Student: The target is a MORN repeat-containing protein from Marseilleviridae.

Target sequence: MQSTKTLLPDQGDGKIRHQKVKRWKEWDFMGRVRHHKKVERFCDGKRHGNSDVFINGKIDSSTQYVDGEMHGTERVWFESGRLSMVTHYFKGKCHGVHKTFHEDGTIAWETRYVQDKPFDDERFWGLEEGKSSKKQSER

Starting binder: MTEKQKKNLLEQMKEELPEFVSSSELEKLIELVKEENFDKKKVIEEAQKIGNPRALKVIRRLL

The predicted pose of the binder on its target:
Amino acid sequence: MQSTKTLLPDQGDGKIRHQKVKRWKEWDFMGRVRHHKKVERFCDGKRHGNSDVFINGKIDSSTQYVDGEMHGTERVWFESGRLSMVTHYFKGKCHGVHKTFHEDGTIAWETRYVQDKPFDDERFWGLEEGKSSKKQSER
Amino acid sequence: MTEKQKKNLLEQMKEELPEFVSSSELEKLIELVKEENFDKKKVIEEAQKIGNPRALKVIRRLL
């Protein structure tokens, strides 16, 4: 594994930002090599901003951090570059909408989390008679 | 899929998944990989039912 650390530009708030780039190889079950690159961003020594993973030069995943914890959105892409999965986090735990997609961009799976646990949406059905769903929205 | 490829996949699953899934959930995923007529779509669908996005991310990467 190769690892490098680089200071990032000052944003005028007195905070020290840097990034770390790590590179390593893994082999998939077919025996093909996968060259990984991970770019992690830090503010005052804690993960802050996007943490990105590239496989063979293509974006594989991007995870938002705030003050050292996963917070915001994590995205995962197919090898084609199309969006494969979106997960929302709040202070390190899955919280909010989780979606997976087919290669054609249609939703394959959707659920909601509250503090890392799947949340049954039954409590909202009474507000929209017939339990209508608007999950067909594109991203 | 060759026997070597299947063995490598199973070893990777056993190494990475226990942090995110139960032993019974892992056994079920392993059984699907061991099926003579292996279907990665079926493995991914079962992983979605587990309801752990971290596990699903690992499984999608391994397959």

All structures and effects on binding discussed here are computed, not measured.

What happens with Q48→L + P53→M in the binder?

Tutor: Predicted binding is weaker. In the starting design, our reference, Q48 in helix 3 hydrogen-bonds to target T100 and rests against W109, while P53 in helix 4 nestles among target T87, C94, H98 and Y113. The candidate has no reliable pose, so its contacts are unknown and neither change can be singled out.

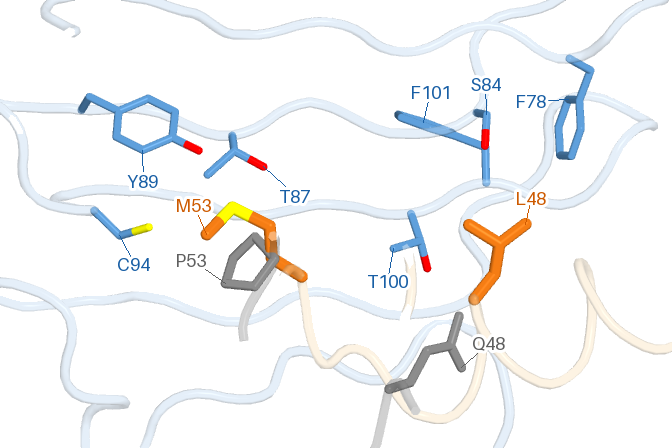
P53→M + Q48→L near target T87, C94 and T100, with old side chains in gray, new ones in orange and target residues in blue. These views use one predicted model apiece and draw its polar contacts as dashes; the description keeps to bonds found in a majority of the models.

Student: What about P53→F + R54→Y, both in helix 4?

Tutor: This candidate comes out behind in the prediction. Binder R54 only grazes target M70 and Y89, whereas P53 is well surrounded. A large ring may not fit the proline's site, though the new placement is too uncertain to tell.

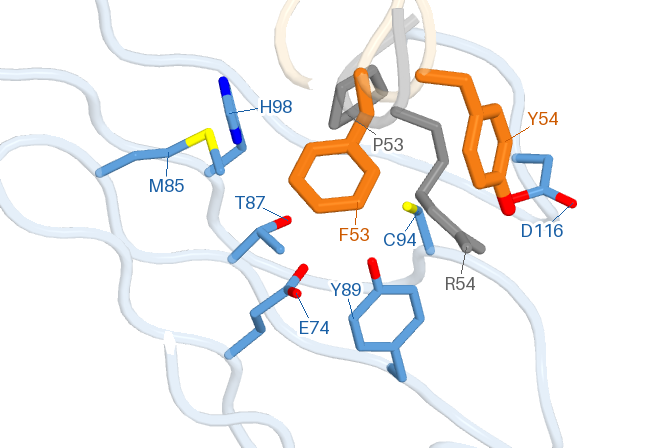
P53→F + R54→Y beside target T87, Y89, C94 and H98.

Student: And Q48→Y + P53→Y?

Tutor: The modelled interaction gets much weaker, and no convincing pose emerges. Each candidate that enlarges position 53 fares worse, suggesting that the patch around target C94 and H98 suits a compact residue, although another change always comes along.

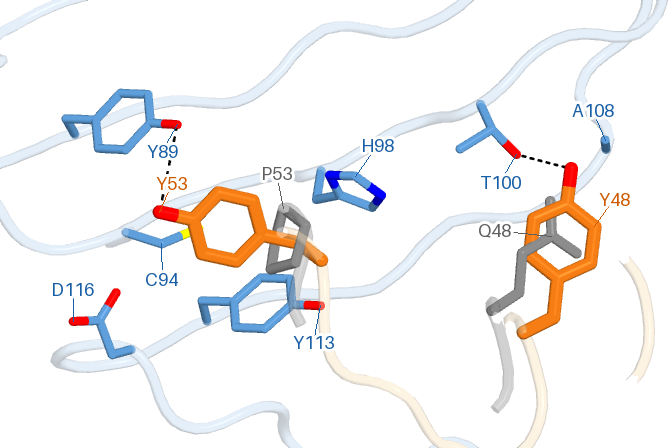
P53→Y + Q48→Y with target C94, H98, T100 and Y113.

Student: How does G51→W + L56→T + K57→P fare?

Tutor: It is predicted to destabilize the complex greatly. In the reference, the backbone of loop residue G51 hydrogen-bonds to target Y113, L56 leans on target M85, and K57 forms a salt bridge with target E74. The candidate cannot be placed reliably. Proline removes that charge and may distort helix 4, but the other changes could also contribute.

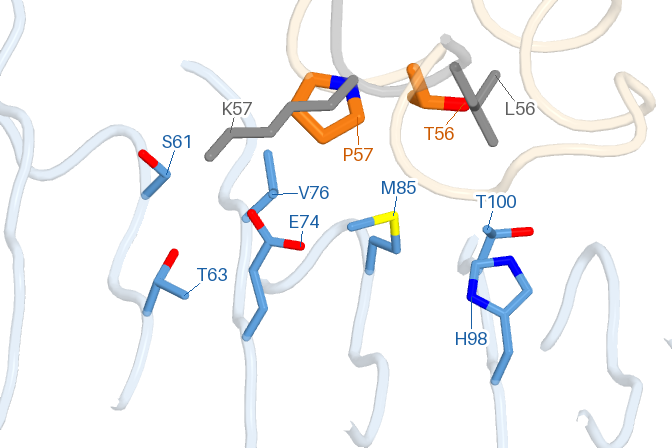
K57→P + L56→T near target E74, V76 and M85.

Student: What does Q5→E + Q48→S + K57→R do?

Tutor: It is expected to be a weaker binder. Q5, in helix 1, originally lies against target F29 and M30. Serine may be too short to reach target T100, and arginine keeps lysine's charge with a broader tip. Without a dependable pose, these explanations remain guesses.

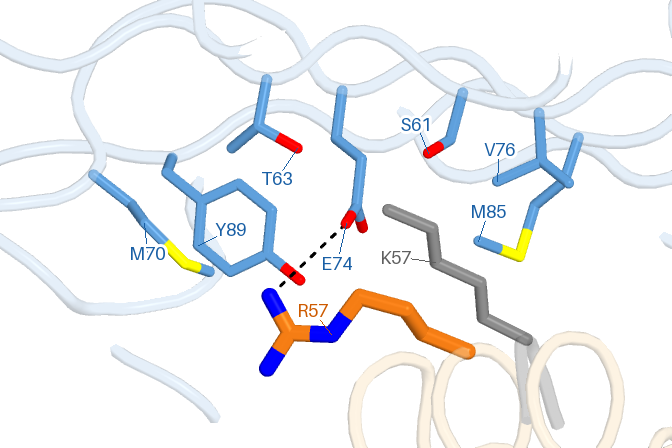
K57→R beside target E74, V76 and M85.

Student: And M1→V + Q5→E + L63→P?

Tutor: Predicted binding is weaker than for the reference, still the starting design. At the binder's ends, M1 sits against target F29 and L63 just brushes it. All these changes could disturb the surroundings of that ring, but the new arrangement is unresolved.

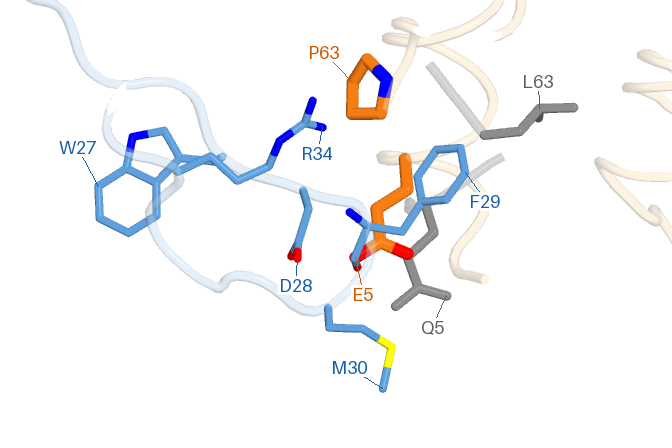
Q5→E + L63→P around target F29 and M30.

Student: What about R60→K + L63→P?

Tutor: The pair comes out behind in the prediction. R60, in helix 4, hydrogen-bonds to target S84 in the reference. The candidate lacks a trustworthy pose, so I cannot say whether lysine keeps that bond, or separate its effect from the proline's.

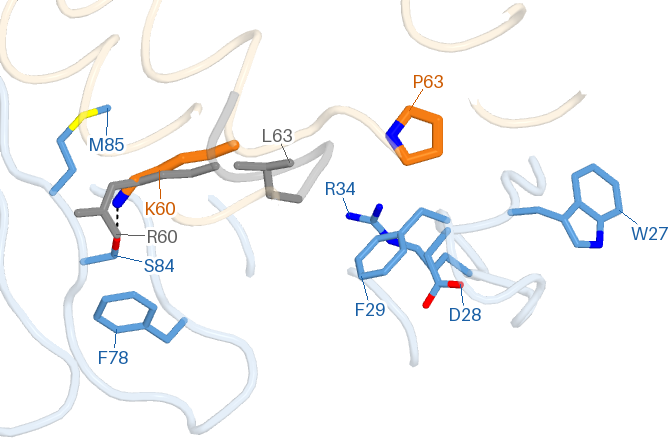
R60→K + L63→P with target F29, F78 and S84.

Student: What happens with E16→K + K41→E?

Tutor: This is predicted to stabilize the complex, and it becomes the reference. Neither original residue has a lasting contact with the target. K16, in helix 1, now forms a salt bridge with target E26, while binder R61 switches its bridge from E26 to target D60. E41, in helix 3, still makes no regular contact. Better pairing with the target's acidic residues is a plausible cause, though K16 is not tested alone.

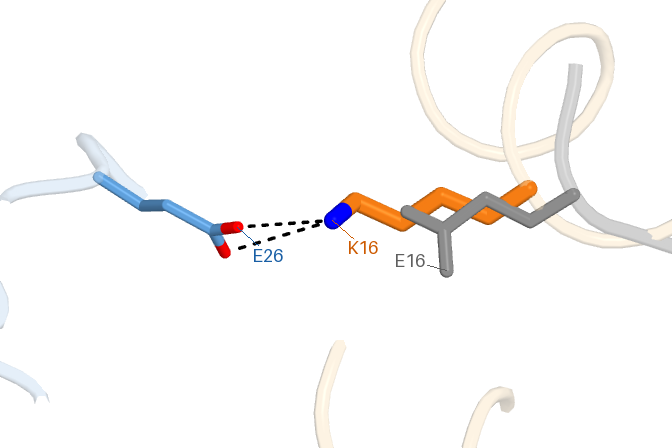
E16→K next to target E26.

Student: How about L9→F + E45→L + G51→S?

Tutor: The modelled interaction gets far weaker. F9, in helix 1, touches target F29 as leucine does, and L45, in helix 3, only skims target H102. S51 keeps the backbone bond to target Y113 and adds contact with P118. However, binder Q12 and K57 lose hydrogen bonds to target W27 and S61, respectively, and K16 loses its salt bridge. Added bulk may shift the binder.

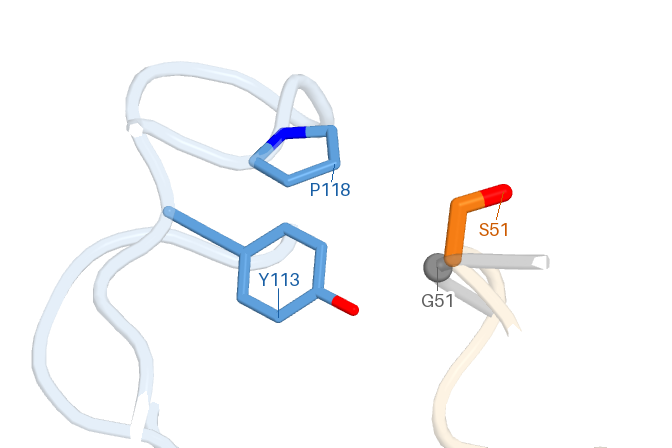
G51→S beside target Y113 and P118.

Student: And Q48→N + R60→L?

Tutor: Predicted binding is stronger, so both changes enter the reference. N48 stays against target W109 without the hydrogen bond to T100. Position 60 gives up target F78 and S84 to lie against M85, a nonpolar partner that should suit leucine. Binder K57 gains packing with target E74 but loses its bond to S61. Better packing may outweigh the lost bonds, though either change could be responsible.

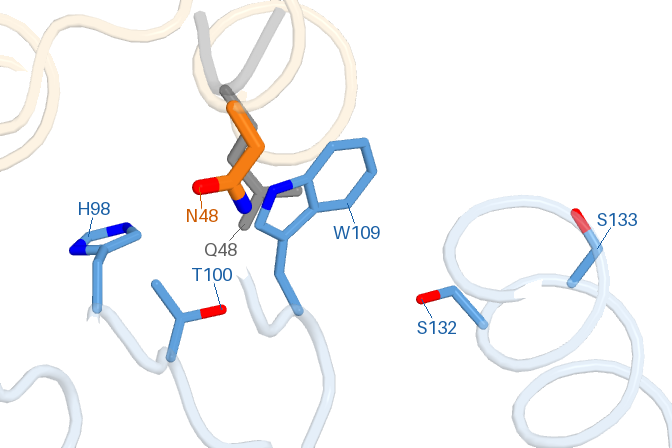
Q48→N near target H98, T100 and W109.

Student: What comes of Q5→W + K49→W?

Tutor: That candidate is expected to be a weaker binder. W49, in helix 3, retains contact with target W109 and reaches R139, while W5 keeps target F29 but loses M30. Binder M1 also leaves F29, and binder N8 and Q12 lose hydrogen bonds to the target backbone. The large rings may unsettle helix 1.

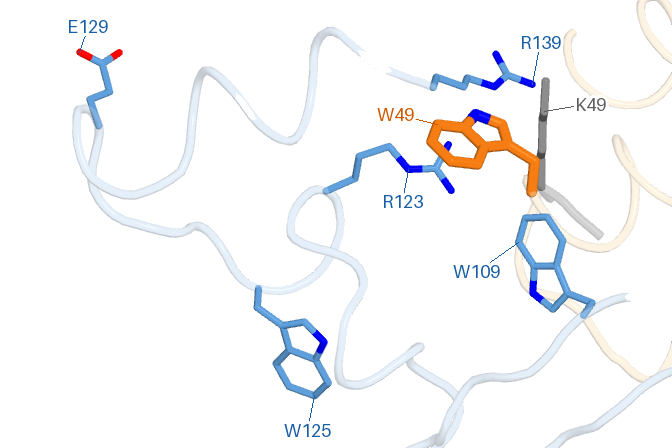
K49→W with target W109 and R139.

Student: What about Q5→E + Q12→L + K49→R?

Tutor: It comes out ahead in the prediction and becomes the reference. In helix 1, L12 trades a hydrogen bond to the backbone of target W27 for contact with F29, whose ring suits a nonpolar neighbor. E5 preserves the contacts with target F29 and M30, R49 scarcely reaches target W109, and N48 gains a bond to target T100. Q5→E also appears in candidates that fall behind, so a group's result cannot be assigned to each member.

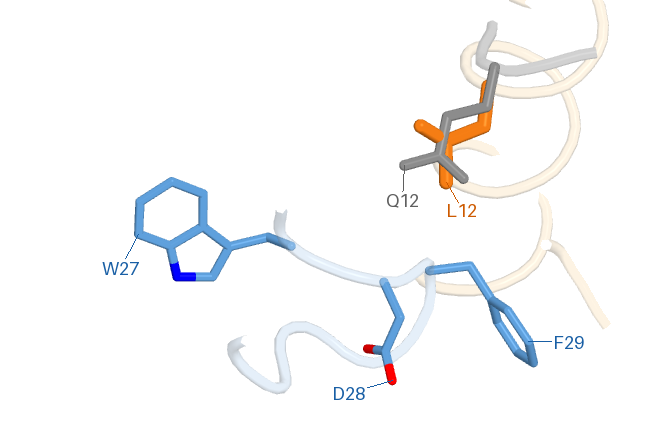
Q12→L alongside target W27, D28 and F29.

Student: How does N48→L + L60→W do?

Tutor: These changes are predicted to destabilize the complex. L48 still meets target W109 but cannot make asparagine's hydrogen bonds to H98 and T100. W60 spreads over target F78, S84, M85 and T100 and bonds to S84, yet binder P53 loses target T87 and H98, and binder R61 loses target I55. Extra contact in one place seems to cost fit elsewhere.

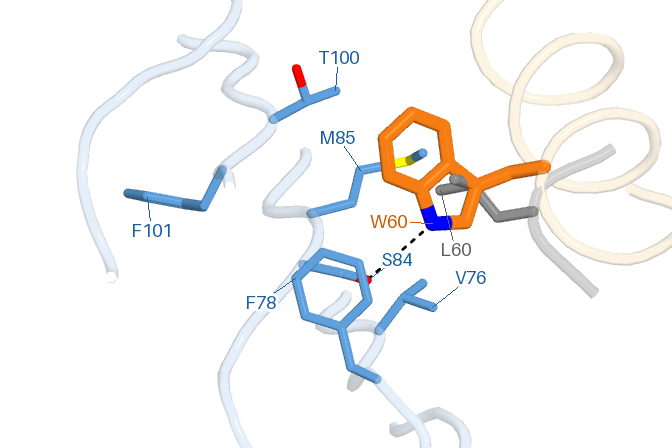
L60→W among target F78, S84, M85 and T100.

Student: And L12→G + K57→D?

Tutor: Predicted binding is much weaker, with no credible pose to inspect. Glycine removes the side chain lying against target F29 and may loosen helix 1. Aspartate puts a negative charge where lysine pairs with target E74, probably replacing attraction with repulsion.

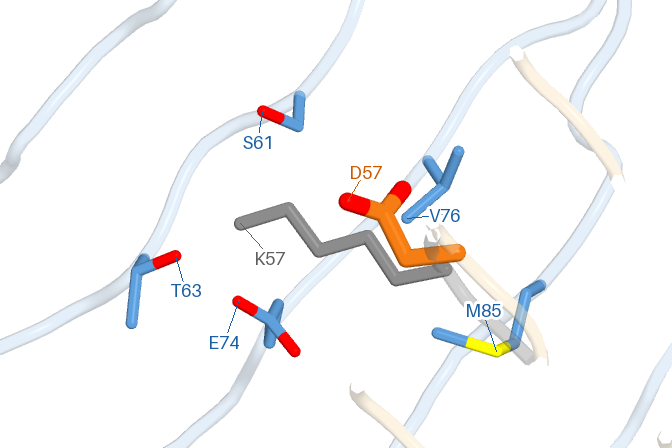
K57→D, laid onto the earlier design's pose, near target E74, V76 and M85.

Student: What does L10→I + L56→V give?

Tutor: The modelled interaction gets stronger, and this is the new reference. Position 10, in helix 1, has no persistent target contact before or after. V56 keeps leucine's contact with target M85, while binder K57 now reaches M85 too and L60 reaches target S84. The smaller valine may let helix 4 settle closer, though I10 could act indirectly.

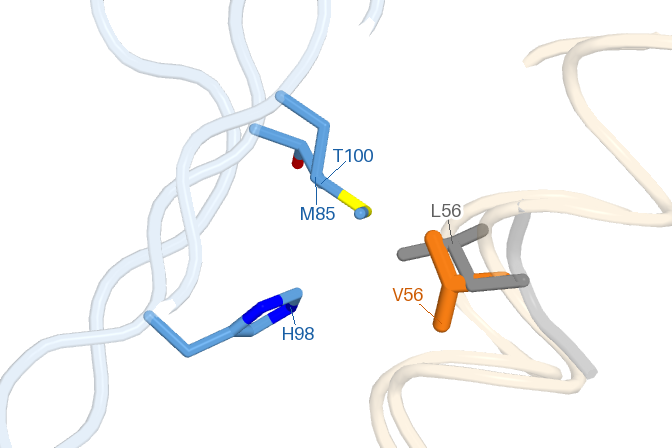
L56→V beside target M85, H98 and T100.

Student: What about N48→M + K57→F?

Tutor: This falls far behind in the prediction. M48 touches target T100 and W109 but forfeits the hydrogen bonds to H98 and T100. F57 covers target S61, E74, V76 and M85 without a salt bridge. Binder R54 shifts to pair with E74 and meet target M70 and Y89, losing its backbone partner, target G92. Binder K16 also loses its bridge. Nonpolar contact appears a poor substitute for these polar pairings.

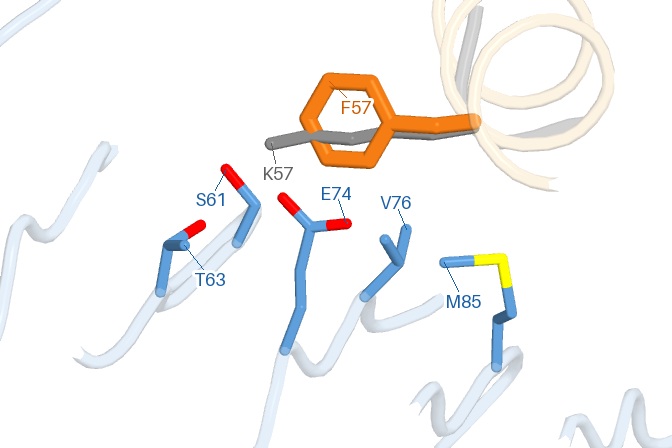
K57→F with target S61, E74, V76 and M85.

Student: And E45→Q + L63→Y?

Tutor: A weaker binder is expected, so the reference stands. Q45 rests on target W109, as E45 does by now, and Y63 makes fuller contact with target F29. However, K16 loses its bridge to target E26, and R61 loses target I55 and S61 while moving against D60. Those indirect losses may outweigh the gain.

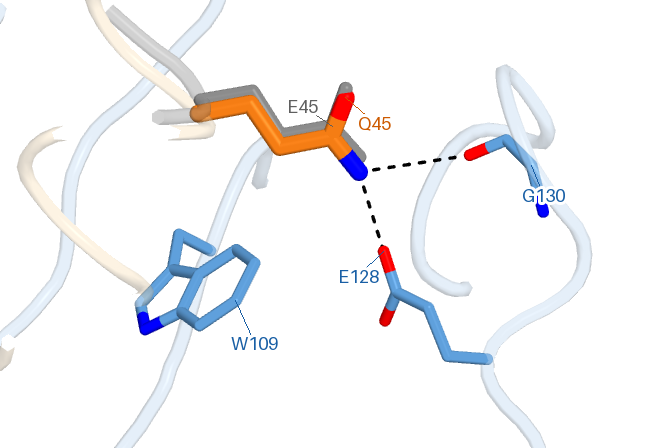
E45→Q near target W109, E128 and G130.

Student: Which design is best overall?

Tutor: The current reference, whose predicted binding is far stronger than the starting design's. It carries Q5→E + L10→I + Q12→L + E16→K + K41→E + Q48→N + K49→R + L56→V + R60→L.

Its sequence is: MTEKEKKNLIELMKEKLPEFVSSSELEKLIELVKEENFDKEKVIEEANRIGNPRAVKVILRLL

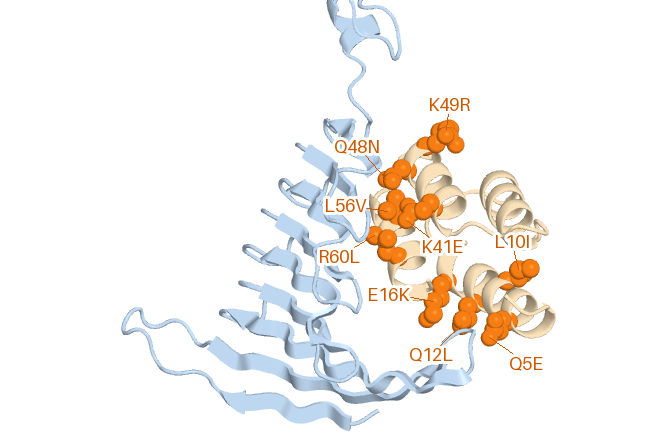
The whole final complex, with the target in pale blue, the binder in pale orange and side chains that differ from the start as orange spheres.

Student: What does this target want from a binder?

Tutor: The predictions favor surrounding target F29 with the binder's nonpolar M1, L9 and L12, joined by E5 and N8, and offering target E26 a positive K16. In helix 3, they favor a short amide at 48, bonding to target H98 and T100 beside W109. E45 also lies against W109, and E41 ends up bonded to target H102.

Further along, they favor a small G51, whose backbone bonds to target Y113, and a compact P53 among target T87, C94, H98 and Y113. Modest nonpolar side chains at 56 and 60 cover target M85, while the positive R54, K57 and R61 pair with target D116, E74 and D60, respectively.

The predictions disfavor bulk at 51, 53 or 60, nonpolar replacements at 48, and losing the positive charge at 57. Since every candidate combines changes, these preferences are inferences, but added contacts repeatedly fail to help when existing salt bridges and hydrogen bonds break elsewhere.